Client: What surface does this nanobody cover on its target, a bacterial type I restriction enzyme R protein N-terminal domain-containing protein?

Target: MTHETLFDPIRKKDVPATPEEHVRQATVRYLLDVVKVPEHLIAVEFPLSSIDVKTADRVDIMVHNFRAGAPLNKPWLLVECKAPGEYTWPVLQQQLNKYLQILTPNYVMLALGDCVRYFELDSVMRRFKKIECLPAFE

Starting nanobody: EVKLVESGGGLVQPGGSLRLSCAASGFTFSNYYMGWYRQTPGKQRDLVADINVLGITRYGDSVKGRFTISRDNTKNTVYLQMNSLKPEDTAVYYCAAARASESEYGYWGQGTQVTVSS

This is the structural model for those sequences.
Amino acid sequence: MTHETLFDPIRKKDVPATPEEHVRQATVRYLLDVVKVPEHLIAVEFPLSSIDVKTADRVDIMVHNFRAGAPLNKPWLLVECKAPGEYTWPVLQQQLNKYLQILTPNYVMLALGDCVRYFELDSVMRRFKKIECLPAFE
Amino acid sequence: EVKLVESGGGLVQPGGSLRLSCAASGFTFSNYYMGWYRQTPGKQRDLVADINVLGITRYGDSVKGRFTISRDNTKNTVYLQMNSLKPEDTAVYYCAAARASESEYGYWGQGTQVTVSS
Repeated sequence: MTHETLFDPIRKKDVPATPEEHVRQATVRYLLDVVKVPEHLIAVEFPLSSIDVKTADRVDIMVHNFRAGAPLNKPWLLVECKAPGEYTWPVLQQQLNKYLQILTPNYVMLALGDCVRYFELDSVMRRFKKIECLPAFE
Repeated sequence: EVKLVESGGGLVQPGGSLRLSCAASGFTFSNYYMGWYRQTPGKQRDLVADINVLGITRYGDSVKGRFTISRDNTKNTVYLQMNSLKPEDTAVYYCAAARASESEYGYWGQGTQVTVSS
């Protein structure tokens, strides 16, 4: 058994290099380098108890929307990370629905290993529609 | 117009190395999955390696540990570093691209011949 680690630039520490952690860290790098999200707006393993004290759930990655004056519960982006092949669509939908009872993100990203999906919130219809990519940050 | 242009193919001795490049244009490169496939006469194209928008890679079983795919979003280029080449690696190598939302590669280059002398 190897004890490989990955450096997490947001939490400033080494974390165990599980298959899901590889996806999470690749996604953080994508947000920093491709989407150009400022580092201080990215949260990793964000505790939802910061918003609703009744839950112990954590969100894999969240991008805050403070530049637009949005509160903590209305982030720019919510990300769910899964190891390759370790998910089913009904379970993902159930998990997302749970988060969306607490959070109202502009965008949702599913980082499912070799599969990546993006969605935009239609706040009028209260539905997410599939989009091809995230917009430029700002 | 989507355009994929492979380069770096050629003749090499067994045990040698080659680096293939694929220059892409006509689309937003950072939003696309990029891959390398190879084909020998009479056979289907086989996945050699691909790399998604997050930089996560897949490799065909016969090339794991010997080949490395990488991408440079600033140069709109995907690379295949091929080490420890064997005669069975002889094939036409194709660059391919797909949108993140698609399940199949829909854009292909013209191919570059790799020949490992045996």

Consultant: A largely hydrophobic patch of helix and strands, with adjoining loops and a few charged residues. All structures and binding outcomes here are computed, with no experiment behind them. Numbering is sequential along each chain. Each mutant is made from, and compared with, the baseline, meaning the best design so far.

Client: Is binding gained or reduced with N52R?

Consultant: Reduced, in the prediction. N52 in CDR2 hydrogen-bonds to the backbone of target G113. The mutant has no reliable placement, perhaps because arginine is too long for that spot.

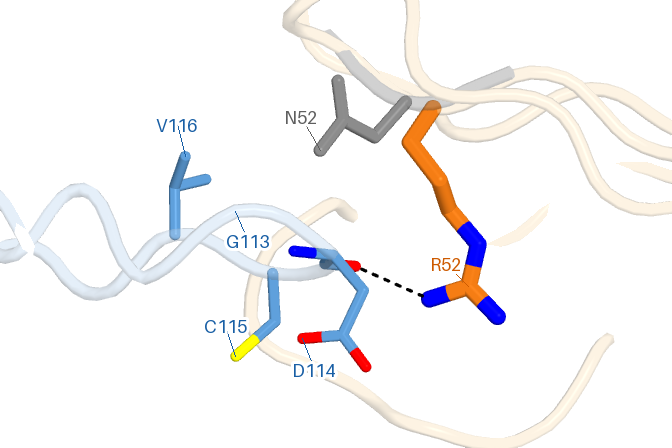
N52R beside target G113 and D114, with the old side chain gray, the new one orange and target residues blue. Only one of the repeated predictions is pictured each time, with dashes for its possible hydrogen bonds; the discussion ignores those that don't recur across predictions.

Client: What does N52H do to affinity?

Consultant: It cuts predicted affinity sharply. No convincing complex emerges. Histidine can hydrogen-bond, but its ring probably cannot reproduce asparagine's geometry at target G113.

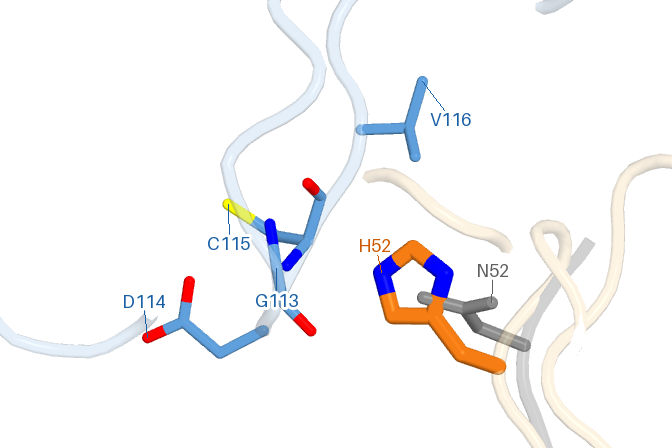
N52H near target G113 through V116.

Client: What's the verdict on S103D?

Consultant: Favorable: stronger predicted binding, and a new baseline. S103 in CDR3 has no steady partner, whereas aspartate forms a salt bridge with target R117. That charge pairing likely explains the gain.

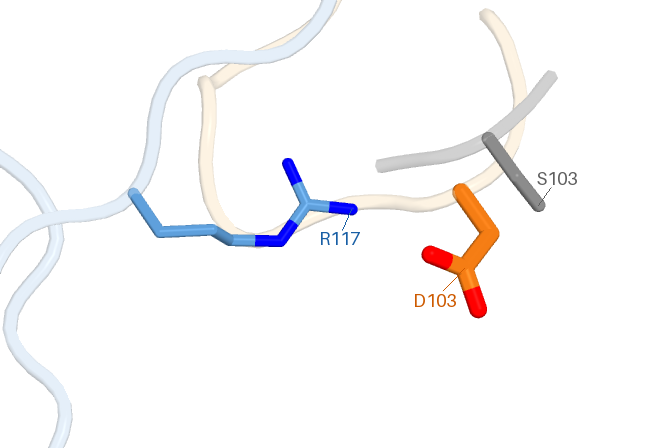
S103D with target R117.

Client: Is binding gained or reduced with R58H?

Consultant: Greatly reduced, as modelled. R58 in CDR2 only grazes target D114, yet the mutant cannot be placed confidently. Lost charge attraction may contribute, but so light a contact explains little.

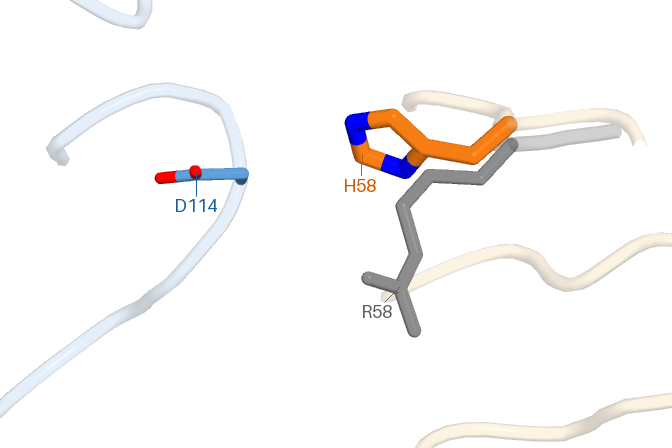
R58H with target D114.

Client: How does N31F affect affinity?

Consultant: Predicted affinity falls steeply. N31 in CDR1 rests against target C133. Phenylalanine leaves the binding arrangement uncertain, suggesting that its ring fits poorly there.

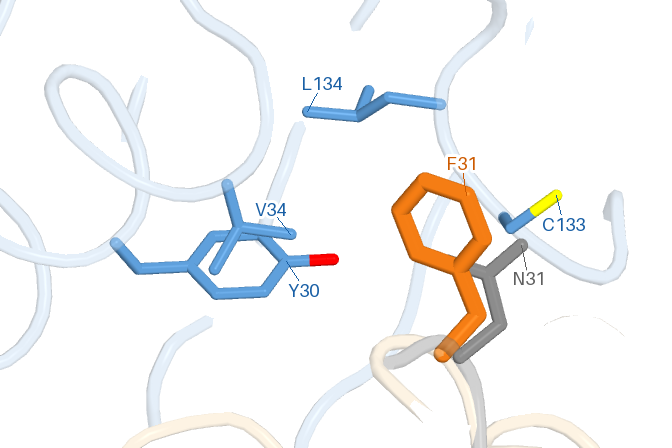
N31F among target Y30, V34 and C133.

Client: What's the verdict on Y32F, Y33N, G55R and S101T together?

Consultant: Much stronger predicted binding, so all four join D103 in the baseline. In CDR3, T101 keeps serine's contact with target E132, hydrogen-bonding to it, lies against target Y118 and makes a backbone hydrogen bond to target R117. Its extra methyl may improve the packing.

In CDR1, Y33N gives up a hydrogen bond to the backbone of target V116, while binder positions 32 and 55 have no steady contact before or after. Binder N52 also loses a bond to the backbone of target D114, and binder R99 loses its packing and salt bridge with target E132. No single swap can take the credit.

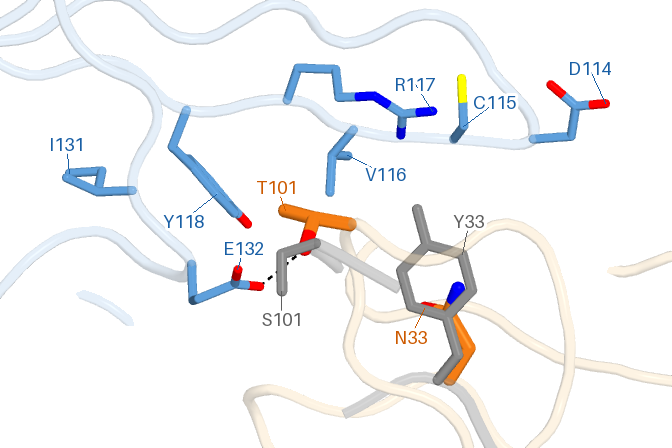
S101T and Y33N with target V116, R117, Y118 and E132.

Client: Is binding gained or reduced with R55N, A98S, R99L and E102R?

Consultant: Predicted binding is much reduced. R102 in CDR3 gains a salt bridge with target E132, which binder position 99 still only brushes. Binder positions 55 and 98 remain without steady partners. These contacts don't explain the loss.

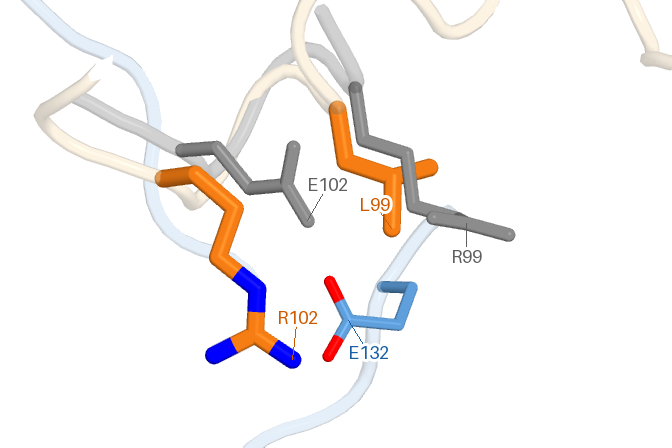
R99L and E102R with target E132.

Client: What does I56N do to affinity?

Consultant: It lowers computed affinity greatly. I56 in CDR2 nestles against target V23, A26 and G113. Polar asparagine presumably suits that nonpolar surface badly, and no dependable complex results.

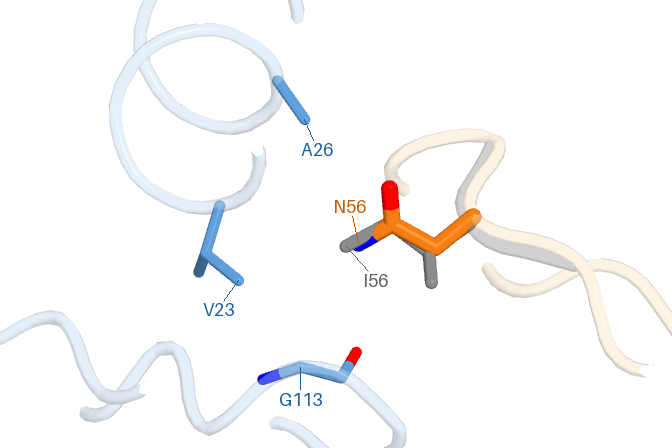
I56N overlaid on the earlier design's pose, with target V23, A26 and G113.

Client: What's the verdict on S30I, N31Q, L54K and A100Y?

Consultant: Far weaker predicted binding, with no trustworthy placement. In the baseline, L54 presses against target Y30 and V116, binder N31 meets target C133, and binder S30 and A100 make only glancing contacts. Putting lysine's charge on a hydrophobic patch is a plausible cause, but any of the four could contribute.

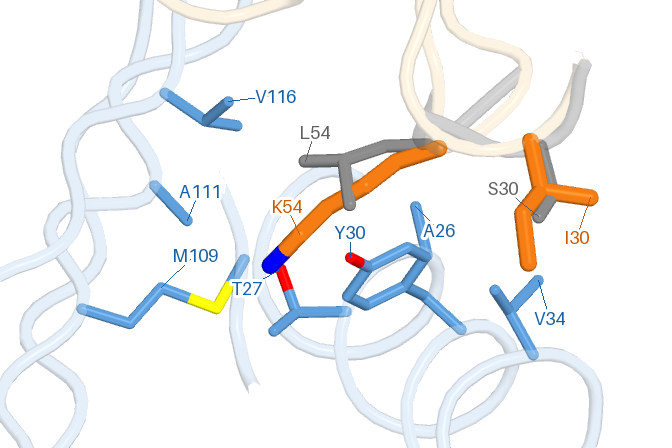
L54K and S30I overlaid on the earlier design's pose, with target Y30, V34 and V116.

Client: Is binding gained or reduced with N31S?

Consultant: Sharply reduced, by prediction. Serine hardly reaches target C133, where asparagine sits closely, so it is probably too short.

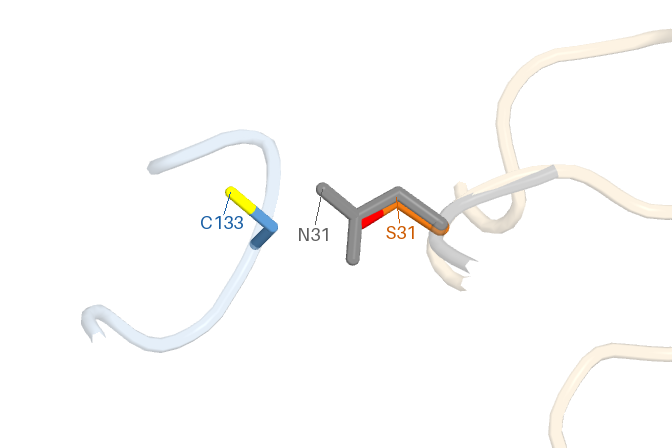
N31S with target C133.

Client: What do S30I, N52Q, V53Q and T101N do to affinity?

Consultant: Expected affinity drops a long way, and the complex is unresolved. Binder S30 only skims target Y30 and V34, but the other swaps alter the hydrogen bond to target G113, the packing against target Y30 and V116, and the threonine's network. Their effects can't be separated.

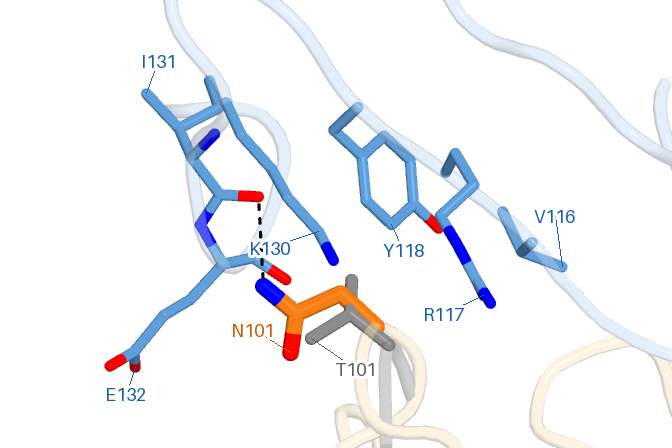
T101N with target R117, Y118 and E132.

Client: What's the verdict on N31R?

Consultant: Much weaker modelled binding. Arginine keeps contact with target C133, reaches target V34 and hydrogen-bonds to the backbone of target L134. Meanwhile binder L54 picks up target A26, but binder I56 loses target V23 and A26. The added reach seems to come at the expense of CDR2's fit.

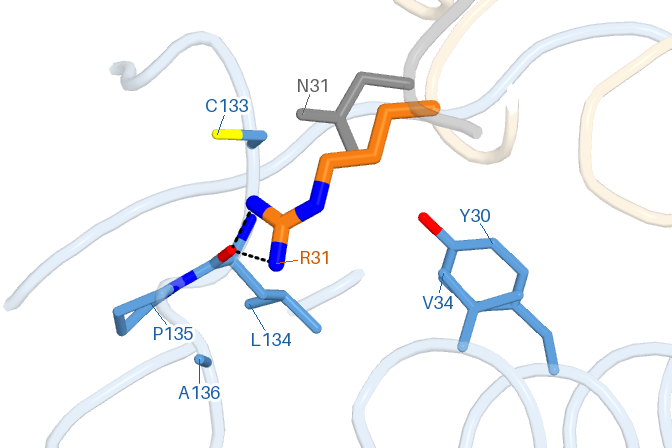
N31R with target V34, C133 and L134.

Client: Is binding gained or reduced with S30F, N52E, A100I and D103I?

Consultant: Heavily reduced in the prediction, with no clear docking position. The swaps replace the binder's partners for target G113 and R117 and add bulk at two lightly touching positions. Losing those polar partners would fit the earlier single swaps, though neither is isolated here.

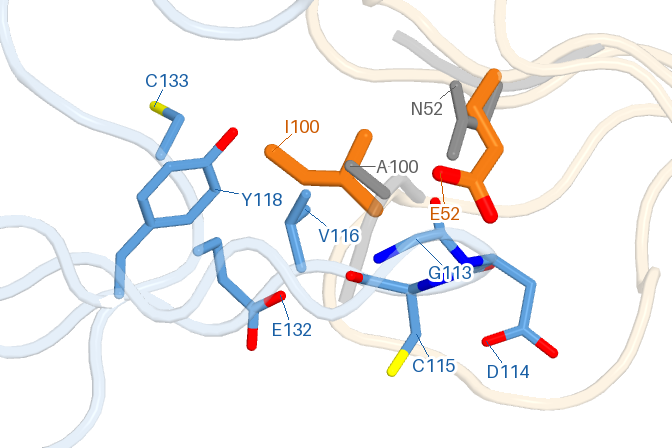
A100I and N52E overlaid on the earlier design's pose, with target G113, V116 and Y118.

Client: What does D103S do to affinity?

Consultant: It reduces predicted affinity greatly. The salt bridge to target R117 disappears, the nanobody shifts, and its I56 loses target V23. The charge pair may therefore help position the whole binder.

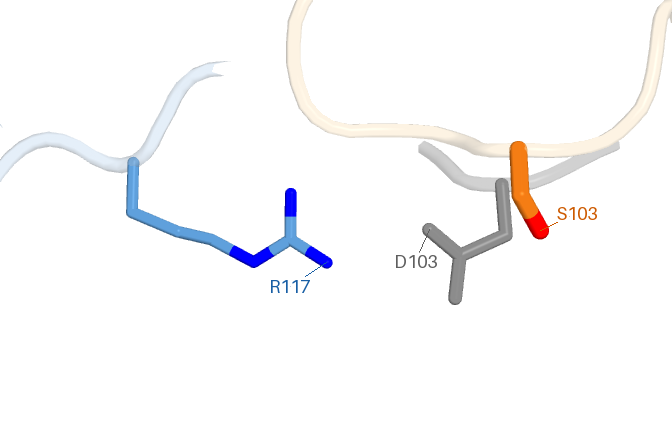
D103S with target R117.

Client: What's the verdict on T101L?

Consultant: Far weaker computed binding, without a credible placement. Leucine lacks the hydroxyl that can bond to target E132, and its bulk may crowd target Y118.

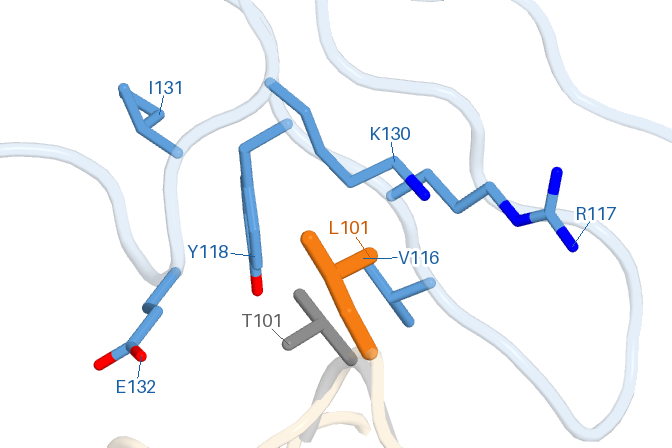
T101L with target R117, Y118 and E132.

Client: Is binding gained or reduced with R55G, T57P, R99P and T101S?

Consultant: Reduced, as predicted. S101 keeps the backbone bond to target R117 but loses threonine's contacts with target Y118 and E132. Binder P99 no longer brushes target E132, binder V53 loses target V116, and binder positions 55 and 57 still lack steady contacts. Thinner packing may be responsible, though the prolines could also reshape the loops.

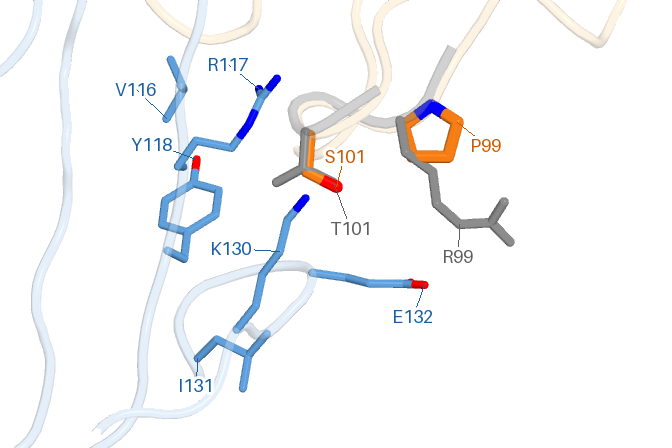
T101S and R99P with target R117, Y118 and E132.

Client: What do N31R, R58K, A98G and E102R do to affinity?

Consultant: They lower predicted affinity. R31 retains contact with target C133, R102 gains a salt bridge to target E132, and binder positions 58 and 98 have no steady contact either way. The contacts offer no clear cause, although N31R is also unfavorable alone.

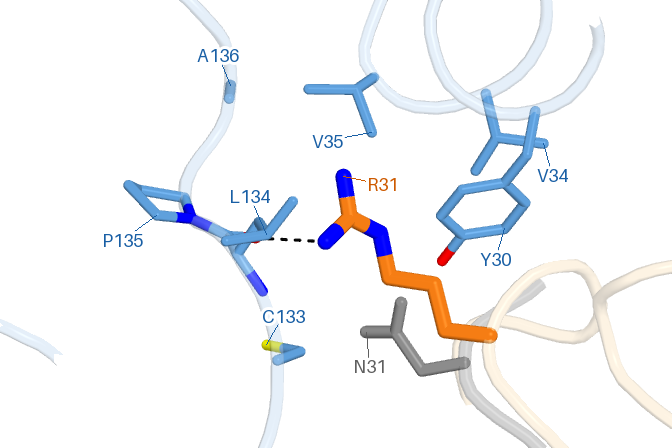
N31R with target Y30, V34 and C133.

Client: What's the verdict on V53A?

Consultant: Much weaker predicted binding, and an uncertain complex. V53 in CDR2 sits against target Y30 and V116, and alanine is probably too small to fill that space.

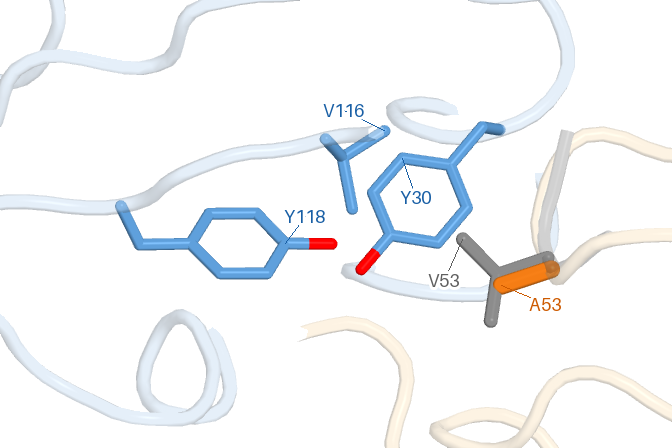
V53A overlaid on the earlier design's pose, with target Y30, V116 and Y118.

Client: Which design ranks highest overall?

Consultant: The one carrying Y32F, Y33N, G55R, S101T and S103D. It has a confidently modelled interface and is predicted to bind far better than the starting nanobody.

Its sequence: EVKLVESGGGLVQPGGSLRLSCAASGFTFSNFNMGWYRQTPGKQRDLVADINVLRITRYGDSVKGRFTISRDNTKNTVYLQMNSLKPEDTAVYYCAAARATEDEYGYWGQGTQVTVSS

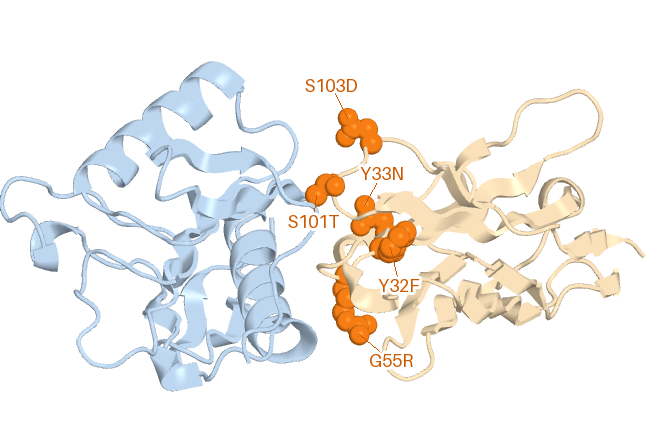
The whole final complex, with the target pale blue, the binder pale orange and side chains that differ from the start as orange spheres.

Client: So what does this target want from a binder?

Consultant: The predictions favor hydrophobic side chains in CDR2: V53 and L54 against target Y30 and V116, and I56 against target V23, A26 and G113. Around these they favor compact polar residues, with binder N52 bonding to the backbone of target G113 and binder N31 resting on target C133. In CDR3, they prefer threonine at 101 for target R117, Y118 and E132, and aspartate at 103 to pair with target R117.

They argue against shrinking the hydrophobic side chains or making them polar, resizing either asparagine, putting leucine at binder position 101 or histidine at 58, and removing the charge at 103. An added contact is no guarantee either: both mutants with a salt bridge from binder R102 have weaker predicted binding.